Scientist: The target is thioredoxin-dependent peroxiredoxin: MRMLETGAQAPDFTLSDQDGNDVSLTALTGAGKTVVVYFYPKADTPGCTTQACSVRDHAEEYAAANAVVLGVSPDPVAKVKKFHAKHDMNFTLLADEDHAVSEQFGVWAEKSMYGKTYMGNLRATFIIAPTGEITHVFPKVSPKTHDDVVLTALGGTALDG

The starting minibinder is: QYEEYTEEEAREAIAFMARRYAILKSEEAEKLSVEEVKAMMKEINKMYDRFGGNEEFRKLFTDFMNYADDYIEFREYQ

Predicted complex (target, then binder):
């Protein structure tokens, strides 16, 4: 399974958000939005919480870049809802319980620790232009630096200092 | 193939893993070094050799390992 690359057309998907409402990638790009799709391993872990709360806290910067952020994990909707409510998230979290969308992006991977393997999402982020083209791929993102990296790619706002 | 185990032994193994997972999810986790968390993961990995065929054990094992891996990554990347 190979991670998607820059220049590729992002596969379309529709997933349920934290409230059980359908969110379609092509509906957002067709409305002229840049879409930041980030994948994370598991709702309400320390790293995933740090990443999601940082996205929440940079909401104005994403809005200024005409960007919608979608966070995707293999958790069921009920867990995503609890995570979203617990931290007062102000952006969309999507449930990919059967990991089908994560597989399409090539981020559902076999991980290995001390000789045993288990499946999970890589912490990867994709920027998708309104044309549907993947313009940036960040295959391994630190939770603490995620927004600096992504916002720089969206318009360089973090680098003007 | 796999060593035999009783339902009681499987229940005890699942409970053992659940207690470790609860510690890792609690405020007490801040008192653990990264090396201590890795030791916890290694301990639970050894249990997989015996109990890996048990569905409930496997589900908790996957959940624990994804959490612990994320926790270590969080601690090691500033």
């Amino acid at each position: 399974m190979r991670m998607l690359e820059t220049g590729a057309q992002a596969p379309d998907f529709t997933l349920s958000d934290q409230d059980g409402n359908d969110v379609s990638l092509t509906a957002l790009t067709g409305a002229g939005k840049t879409v930041v799709v980030y994948f994370y391993p598991k709702a309400d872990t320390p790293g995933c919480t740090t990443q999601a709360c940082s996205v929440r806290d940079h909401a104005e910067e994403y809005a200024a870049a005409n960007a919608v952020v979608l966070g995707v994990s293999p958790d069921p909707v009920a867990k995503v809802k609890k995570f979203h409510a617990k931290h007062d998230m102000n952006f969309t979290l999507l449930a990919d319980e059967d990991h089908a969308v994560s597989e399409q992006f090539g981020v559902w991977a076999e991980k290995s620790m001390y000789g045993k393997t288990y499946m999970g999402n890589l912490r990867a982020t994709f920027i998708i232009a309104p044309t549907g083209e993947i313009t940036h791929v960040f295959p391994k993102v630190s939770p603490k630096t995620h927004d600096d990296v992504v916002l720089t790619a969206l318009g360089g706002t973090a680098l003007d200092g | 193939q796999y060593e035999e185990y009783t339902e009681e032994e499987a229940r005890e193994a699942i409970a053992f893993m659940a207690r470790r997972y609860a510690i890792l999810k609690s405020e007490e986790a801040e008192k653990l070094s990264v090396e201590e968390v890795k030791a916890m993961m290694k301990e639970i990995n050894k249990m997989y050799d015996r109990f890996g065929g048990n569905e409930e054990f496997r589900k908790l094992f996957t959940d624990f390992m994804n959490y612990a891996d994320d926790y270590i990554e969080f601690r090691e990347y500033q």

Colleague: All structures and binding effects here are model predictions, not experimental findings.

Scientist: The binder's Lys42 rests against the target's Tyr114. Will K42L let the binder engage the target more strongly?

Colleague: No, about as strongly, by prediction. Leucine rests against the same ring, which suggests that lysine's hydrocarbon stretch matters more here than its charge.

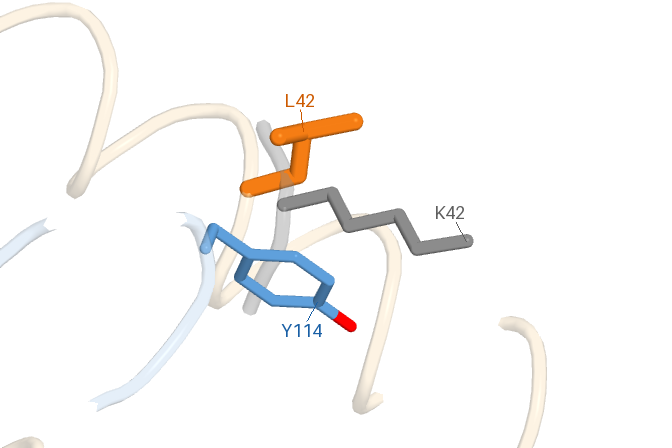
K42L beside the target's Tyr114, with the old side chain gray, the new one orange and target residues blue. These views use one predicted model apiece and draw its polar contacts as dashes; the description keeps to bonds found in a majority of the models.

Scientist: Is N66L/Y67I/F74W something I'd regret ordering, binding-wise? Asn66 hydrogen-bonds to the target's Lys111 and Met119 backbone and touches Tyr118. Tyr67 covers its Thr45 and Pro46, and Phe74 its Pro46 and Gly47.

Colleague: Not really; predicted binding is unchanged, though the binder shifts. Leu66 meets the target's Arg123 and Lys140, Ile67 grazes Met113, and Trp74 lies against Met113, Tyr114 and Tyr118. These contacts may offset those lost.

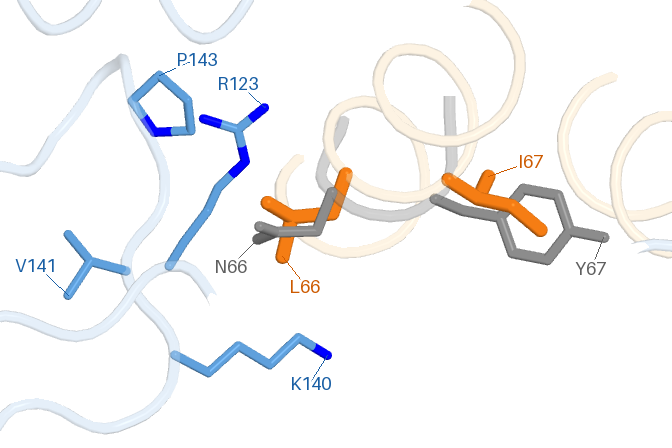
N66L/Y67I near the target's Arg123, Lys140, Val141 and Pro143, with the old binder overlaid on the new pose.

Scientist: The binder's terminal Gln78 just brushes the target's Lys144. How does Q78N change affinity?

Colleague: The prediction leaves it unchanged. Asn78 hydrogen-bonds to Lys144, but such a bond at a chain end probably gains little over bonding to water.

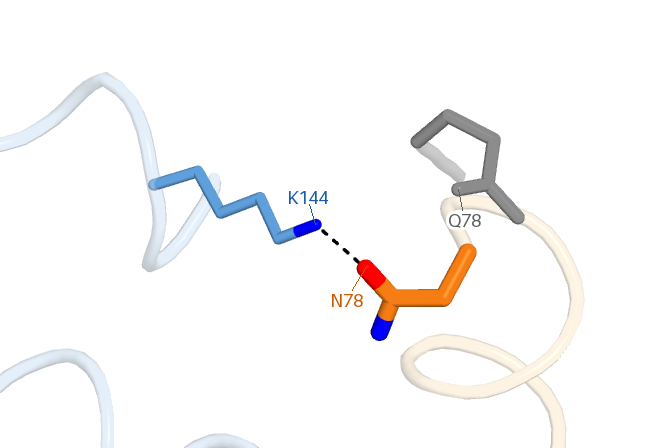
Q78N near the target's Lys144, with the old binder overlaid on the new pose.

Scientist: With Tyr67 on the target's Thr45 and Pro46, how does Y67L alone look for binding?

Colleague: Unremarkable, with computed binding unchanged. The binder sits differently, and Leu67 only skims the target's Met113, so this isn't a simple swap within one site.

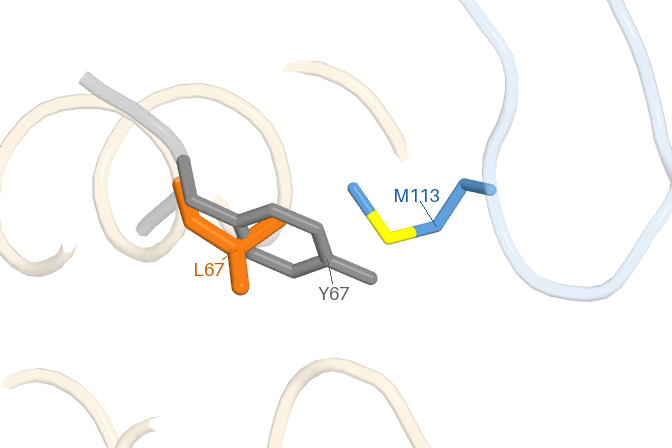
Y67L near the target's Met113, with the old binder overlaid on the new pose.

Scientist: Lys38 in helix 3 hardly reaches the target's Tyr114. Is the interaction likely to be reinforced by K38I?

Colleague: No, it's predicted to stay as is. Isoleucine makes fuller contact with Tyr114, apparently too small a gain to matter.

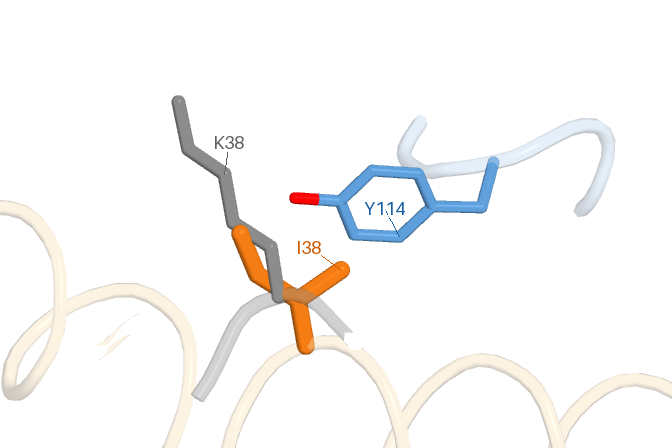
K38I beside the target's Tyr114.

Scientist: Asn45 hydrogen-bonds to the backbone of the target's Met113 and Tyr114 and touches Lys116. Asn66 bonds to its Lys111 and Met119, and Gln78 brushes Lys144. Will N45Q/N66S/Q78R strengthen engagement?

Colleague: No, predicted binding weakens, and no reliable arrangement emerges. Two hydrogen-bonding sites change and a positive charge is added near a lysine, so I can't single out a cause.

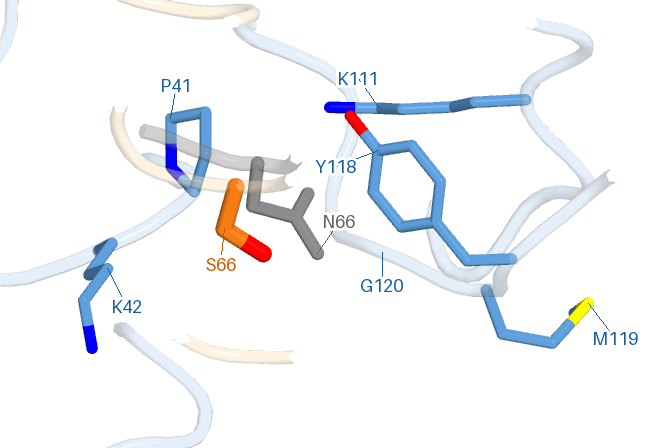
N66S near the target's Lys111, Tyr118 and Met119.

Scientist: Phe74 lies over the target's Pro46 and Gly47. Would I regret ordering F74L?

Colleague: Probably; modelled binding gets worse, and the binder's placement becomes uncertain. A flat ring likely covers proline and the exposed backbone at glycine better than branched leucine can.

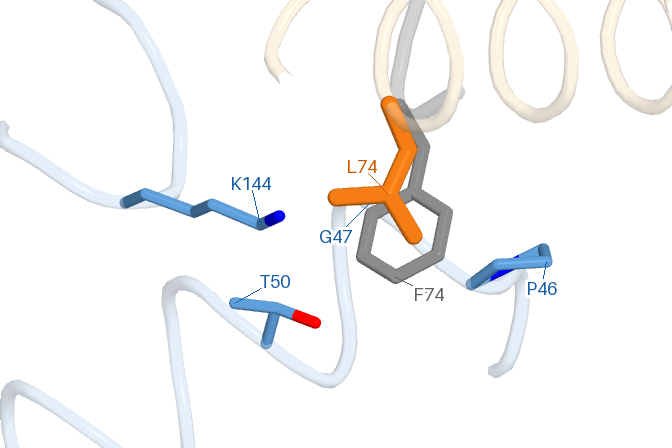
F74L near the target's Pro46, Gly47, Thr50 and Lys144.

Scientist: Back to Tyr67, on the target's Thr45 and Pro46. How does Y67M change affinity?

Colleague: It probably stays the same in the model. As with leucine, the binder settles elsewhere, now with Met67 against the target's Met113. We still keep the starting design.

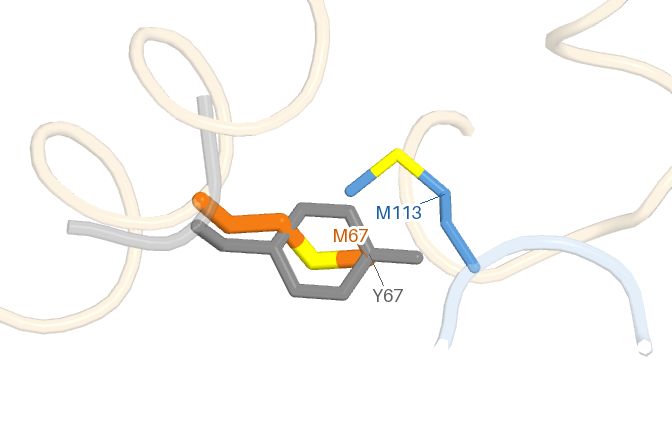
Y67M near the target's Met113, with the old binder overlaid on the new pose.

Scientist: Asp63 forms a salt bridge with the target's Lys42. How does D63Y look for binding?

Colleague: Poor; predicted binding deteriorates, with no dependable pose. Neutral, bulky tyrosine can't form that salt bridge, which is the likely reason.

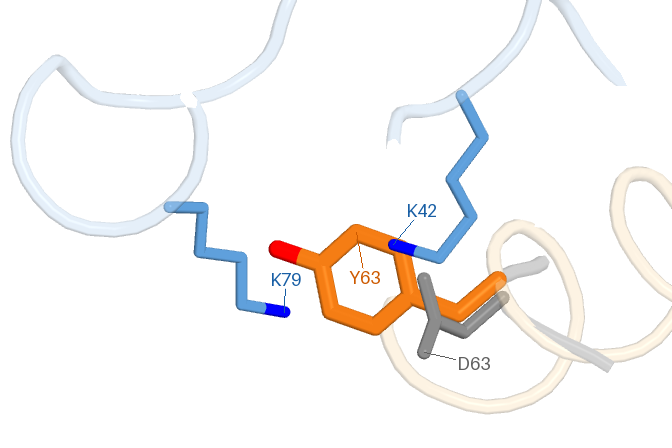
D63Y near the target's Lys42 and Lys79.

Scientist: Tyr77, in the binder's tail, lightly touches the target's Ser142 and Lys144. Is Y77E likely to reinforce the interaction?

Colleague: Yes, the prediction has it reinforced, making this the best design so far. Glu77 hydrogen-bonds to Ser142, and its negative charge may suit a loop carrying Lys140 and Lys144.

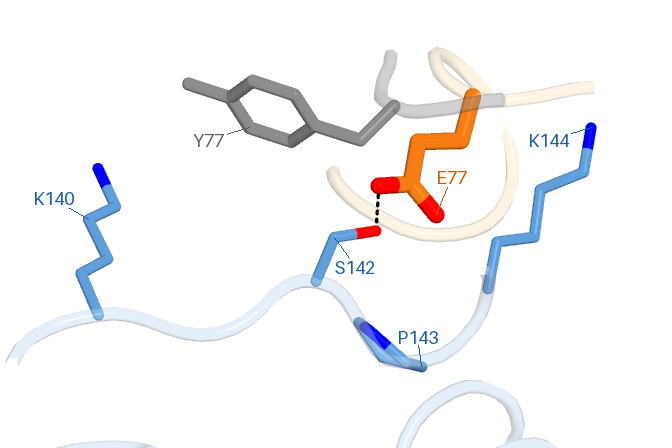
Y77E near the target's Lys140, Ser142, Pro143 and Lys144.

Scientist: On that design, Asn45 bonds to the target's Met113 and Tyr114 backbone and touches Lys116. Will N45A let it engage more strongly?

Colleague: Yes, more strongly, as modelled, so Ala45 joins Glu77. Alanine only grazes those three residues. Perhaps the hydrogen bonds didn't repay the cost of taking an amide out of water, while small, helix-favoring alanine fits easily.

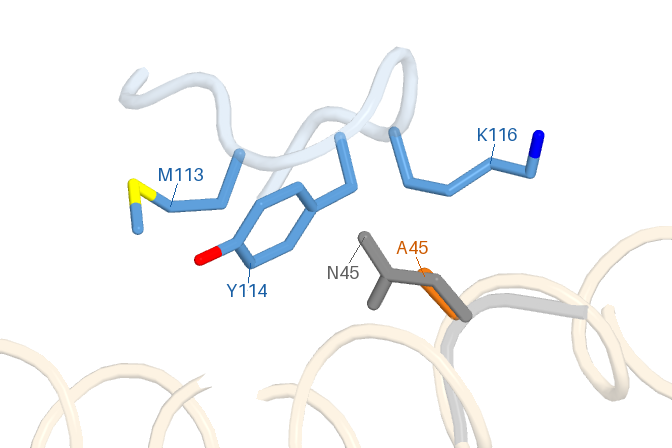
N45A beside the target's Met113, Tyr114 and Lys116.

Scientist: Met41 contacts the target's Met113 and Tyr114, Asp63 pairs with its Lys42, and Asn66 bonds to Lys111 and Met119. Would I regret M41L/D63S/N66G?

Colleague: Probably; computed binding gets worse. Leu41 keeps only Tyr114, Ser63 offers Lys42 just a hydrogen bond, and Gly66 loses both bonds and scarcely reaches Tyr118. Any of these could contribute, and glycine may also loosen the helix.

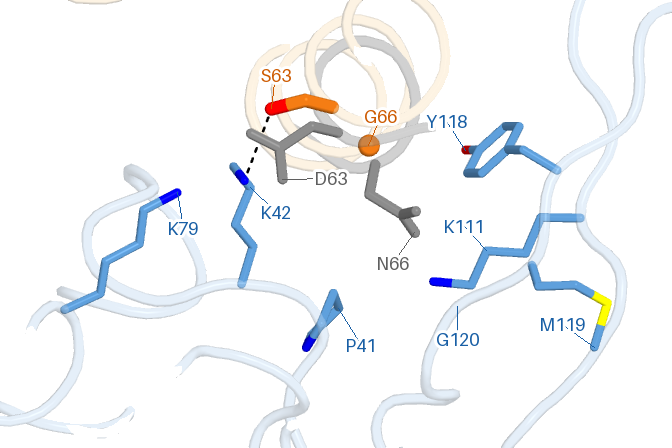
D63S/N66G near the target's Lys42, Lys111, Tyr118 and Met119.

Scientist: Lys25 in helix 1 has no consistent contact with the target. How does K25T change affinity?

Colleague: Expected affinity is about the same. Threonine makes no lasting contact either. A few appear elsewhere, including a salt bridge from the binder's Glu73 to the target's Lys140, without evident benefit.

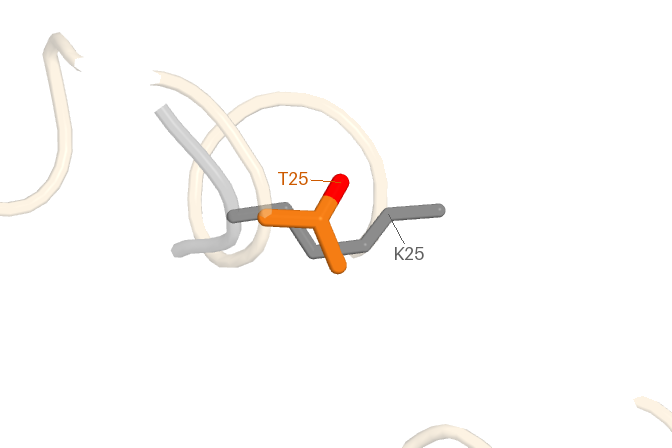
K25T, with no target residue close enough to be drawn.

Scientist: Phe61 in helix 4 sits against the target's Lys116 and Tyr118. How does F61Y look?

Colleague: Poor; modelled binding deteriorates. The binder repositions, leaving Tyr61 loosely near the target's Ser142 and Lys144. The original site may not accommodate the added hydroxyl.

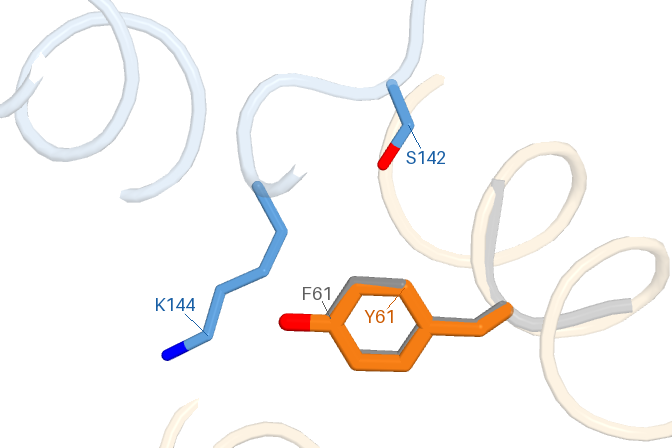
F61Y near the target's Ser142 and Lys144, with the old binder overlaid on the new pose.

Scientist: Lys25 has no regular partner, the binder's Lys42 rests on the target's Tyr114, and Glu77 bonds to Ser142. Is K25Q/K42A/E77Y likely to reinforce the interaction?

Colleague: No, it's predicted to undermine it. Gln25 stays unengaged, Ala42 still touches Tyr114, and Tyr77 bonds to Lys144 through backbone. Undoing the earlier gain at 77 is a plausible cause, though this round doesn't isolate it.

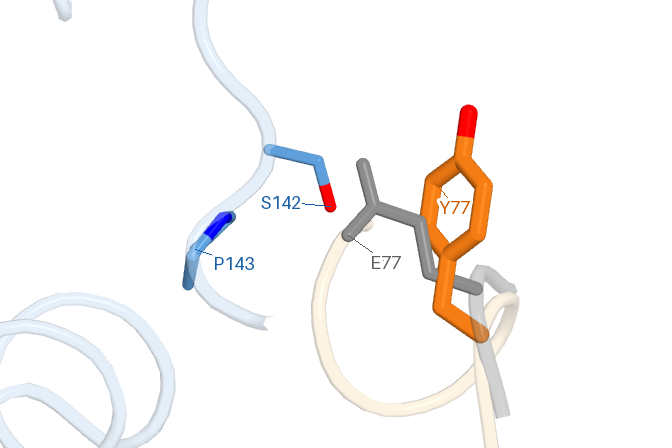
E77Y near the target's Ser142 and Pro143.

Scientist: Ala45 only grazes the target's Met113, Tyr114 and Lys116. Will A45Q make the binder engage more strongly?

Colleague: No, far less strongly, by prediction. Gln45 bonds to the Met113 backbone and presses against the other two, but the binder's Phe61 loses Lys116 and Tyr118. The longer side chain may wedge the surfaces apart.

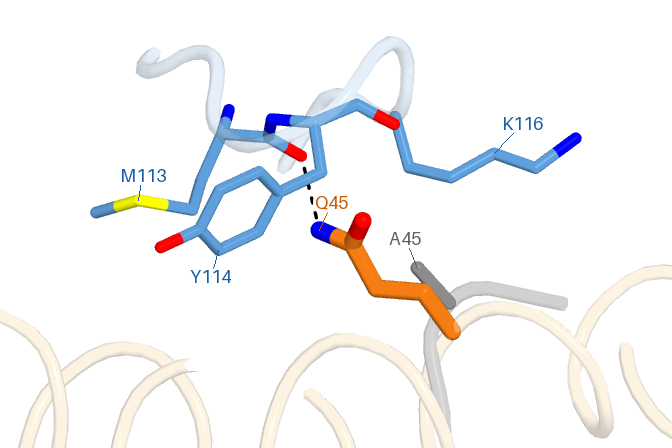
A45Q beside the target's Met113, Tyr114 and Lys116.

Scientist: Asp69 makes only glancing contact with the target's Met113 and Tyr118. Is D69F something I'd regret?

Colleague: Not really; predicted binding is unchanged. Phe69 lies against Met113, and the binder's Phe74 gains Thr50 and Lys144, but its Asp70 loses a bond to the target's Gly47 backbone. These may cancel out.

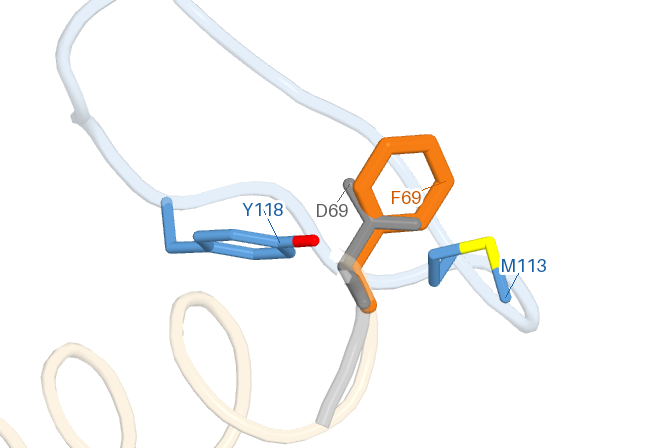
D69F near the target's Met113 and Tyr118.

Scientist: Tyr48 leans on the target's Lys116. How does Y48K change affinity?

Colleague: It probably lowers it, the model says. The binder adopts another pose, with Lys48 against the target's Lys144. Replacing a ring with a positive charge likely makes Lys116 an unwelcome neighbor.

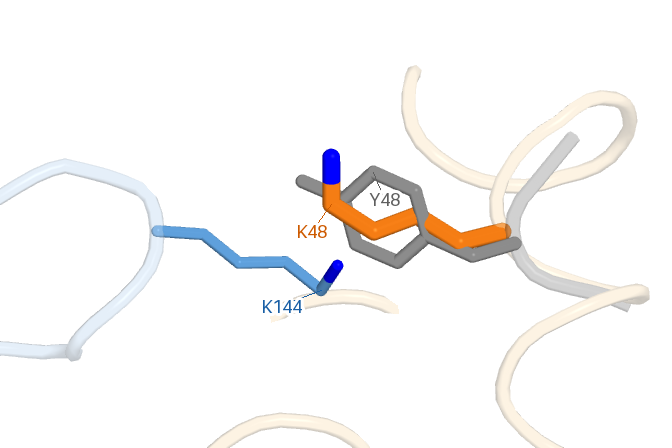
Y48K near the target's Lys144, with the old binder overlaid on the new pose.

Scientist: Lys38 skims the target's Tyr114, Asp63 pairs with its Lys42, and Tyr67 covers that lysine, Thr45 and Pro46. How does K38E/D63E/Y67V look?

Colleague: Promising: predicted binding improves, and all three substitutions carry forward. Glu38 still skims Tyr114, Glu63 keeps the salt bridge, and Val67 touches the target's Lys42 and Thr45. The binder's Asp69 gains bonds to Lys111 and Tyr118, while Phe61 loses Tyr118 and Asp70 loses Thr45. Added negative charge may suit this lysine-rich surface, but no single substitution can take the credit.

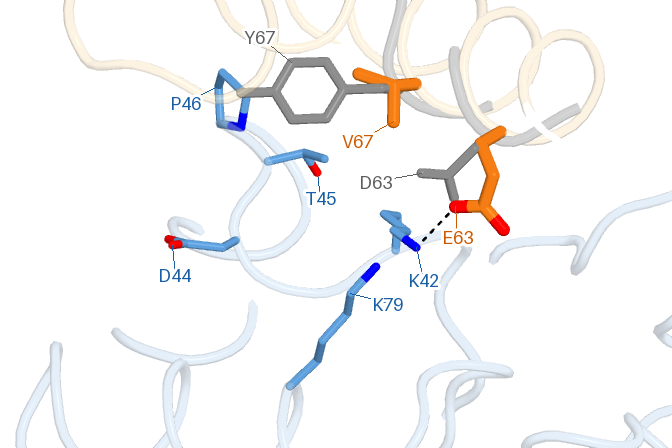
D63E/Y67V near the target's Lys42, Asp44, Thr45, Pro46 and Lys79.

Scientist: Which design is best overall?

Colleague: The one carrying K38E/N45A/D63E/Y67V/Y77E, predicted to bind far better than the start, with a confidently modelled interface: QYEEYTEEEAREAIAFMARRYAILKSEEAEKLSVEEVEAMMKEIAKMYDRFGGNEEFRKLFTEFMNVADDYIEFREEQ

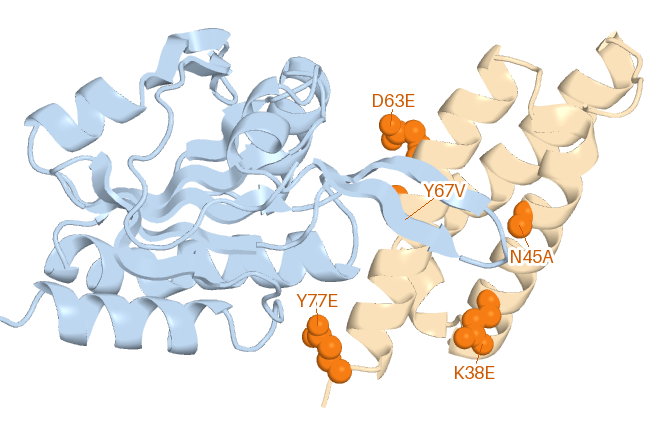
The final complex, with the target pale blue, the binder pale orange and side chains that differ from the start as orange spheres.

Scientist: So what does this target want from a binder?

Colleague: The predictions favor acidic side chains facing its positive charges. Binder positions 49, 63, 69, 70 and 73 pair with the target's Lys116, Lys42, Lys111, Arg123 and Lys140, respectively, and Glu77 bonds to its Ser142.

They also favor rings: Tyr48 and Phe61 against the target's Lys116, and Phe74 over its Pro46 and Gly47. The binder's Met41 and Met65 cover the target's Met113, Tyr114 and Tyr118, while Asn66 supplies hydrogen bonds, though it is never changed alone. Position 45 does best small, and 38, 42 and 67 tolerate some variety.

The predictions argue against glutamine at 45, lysine at 48, tyrosine at 61 or 63, and leucine at 74. Extra contact at one position can cost more elsewhere than it gains.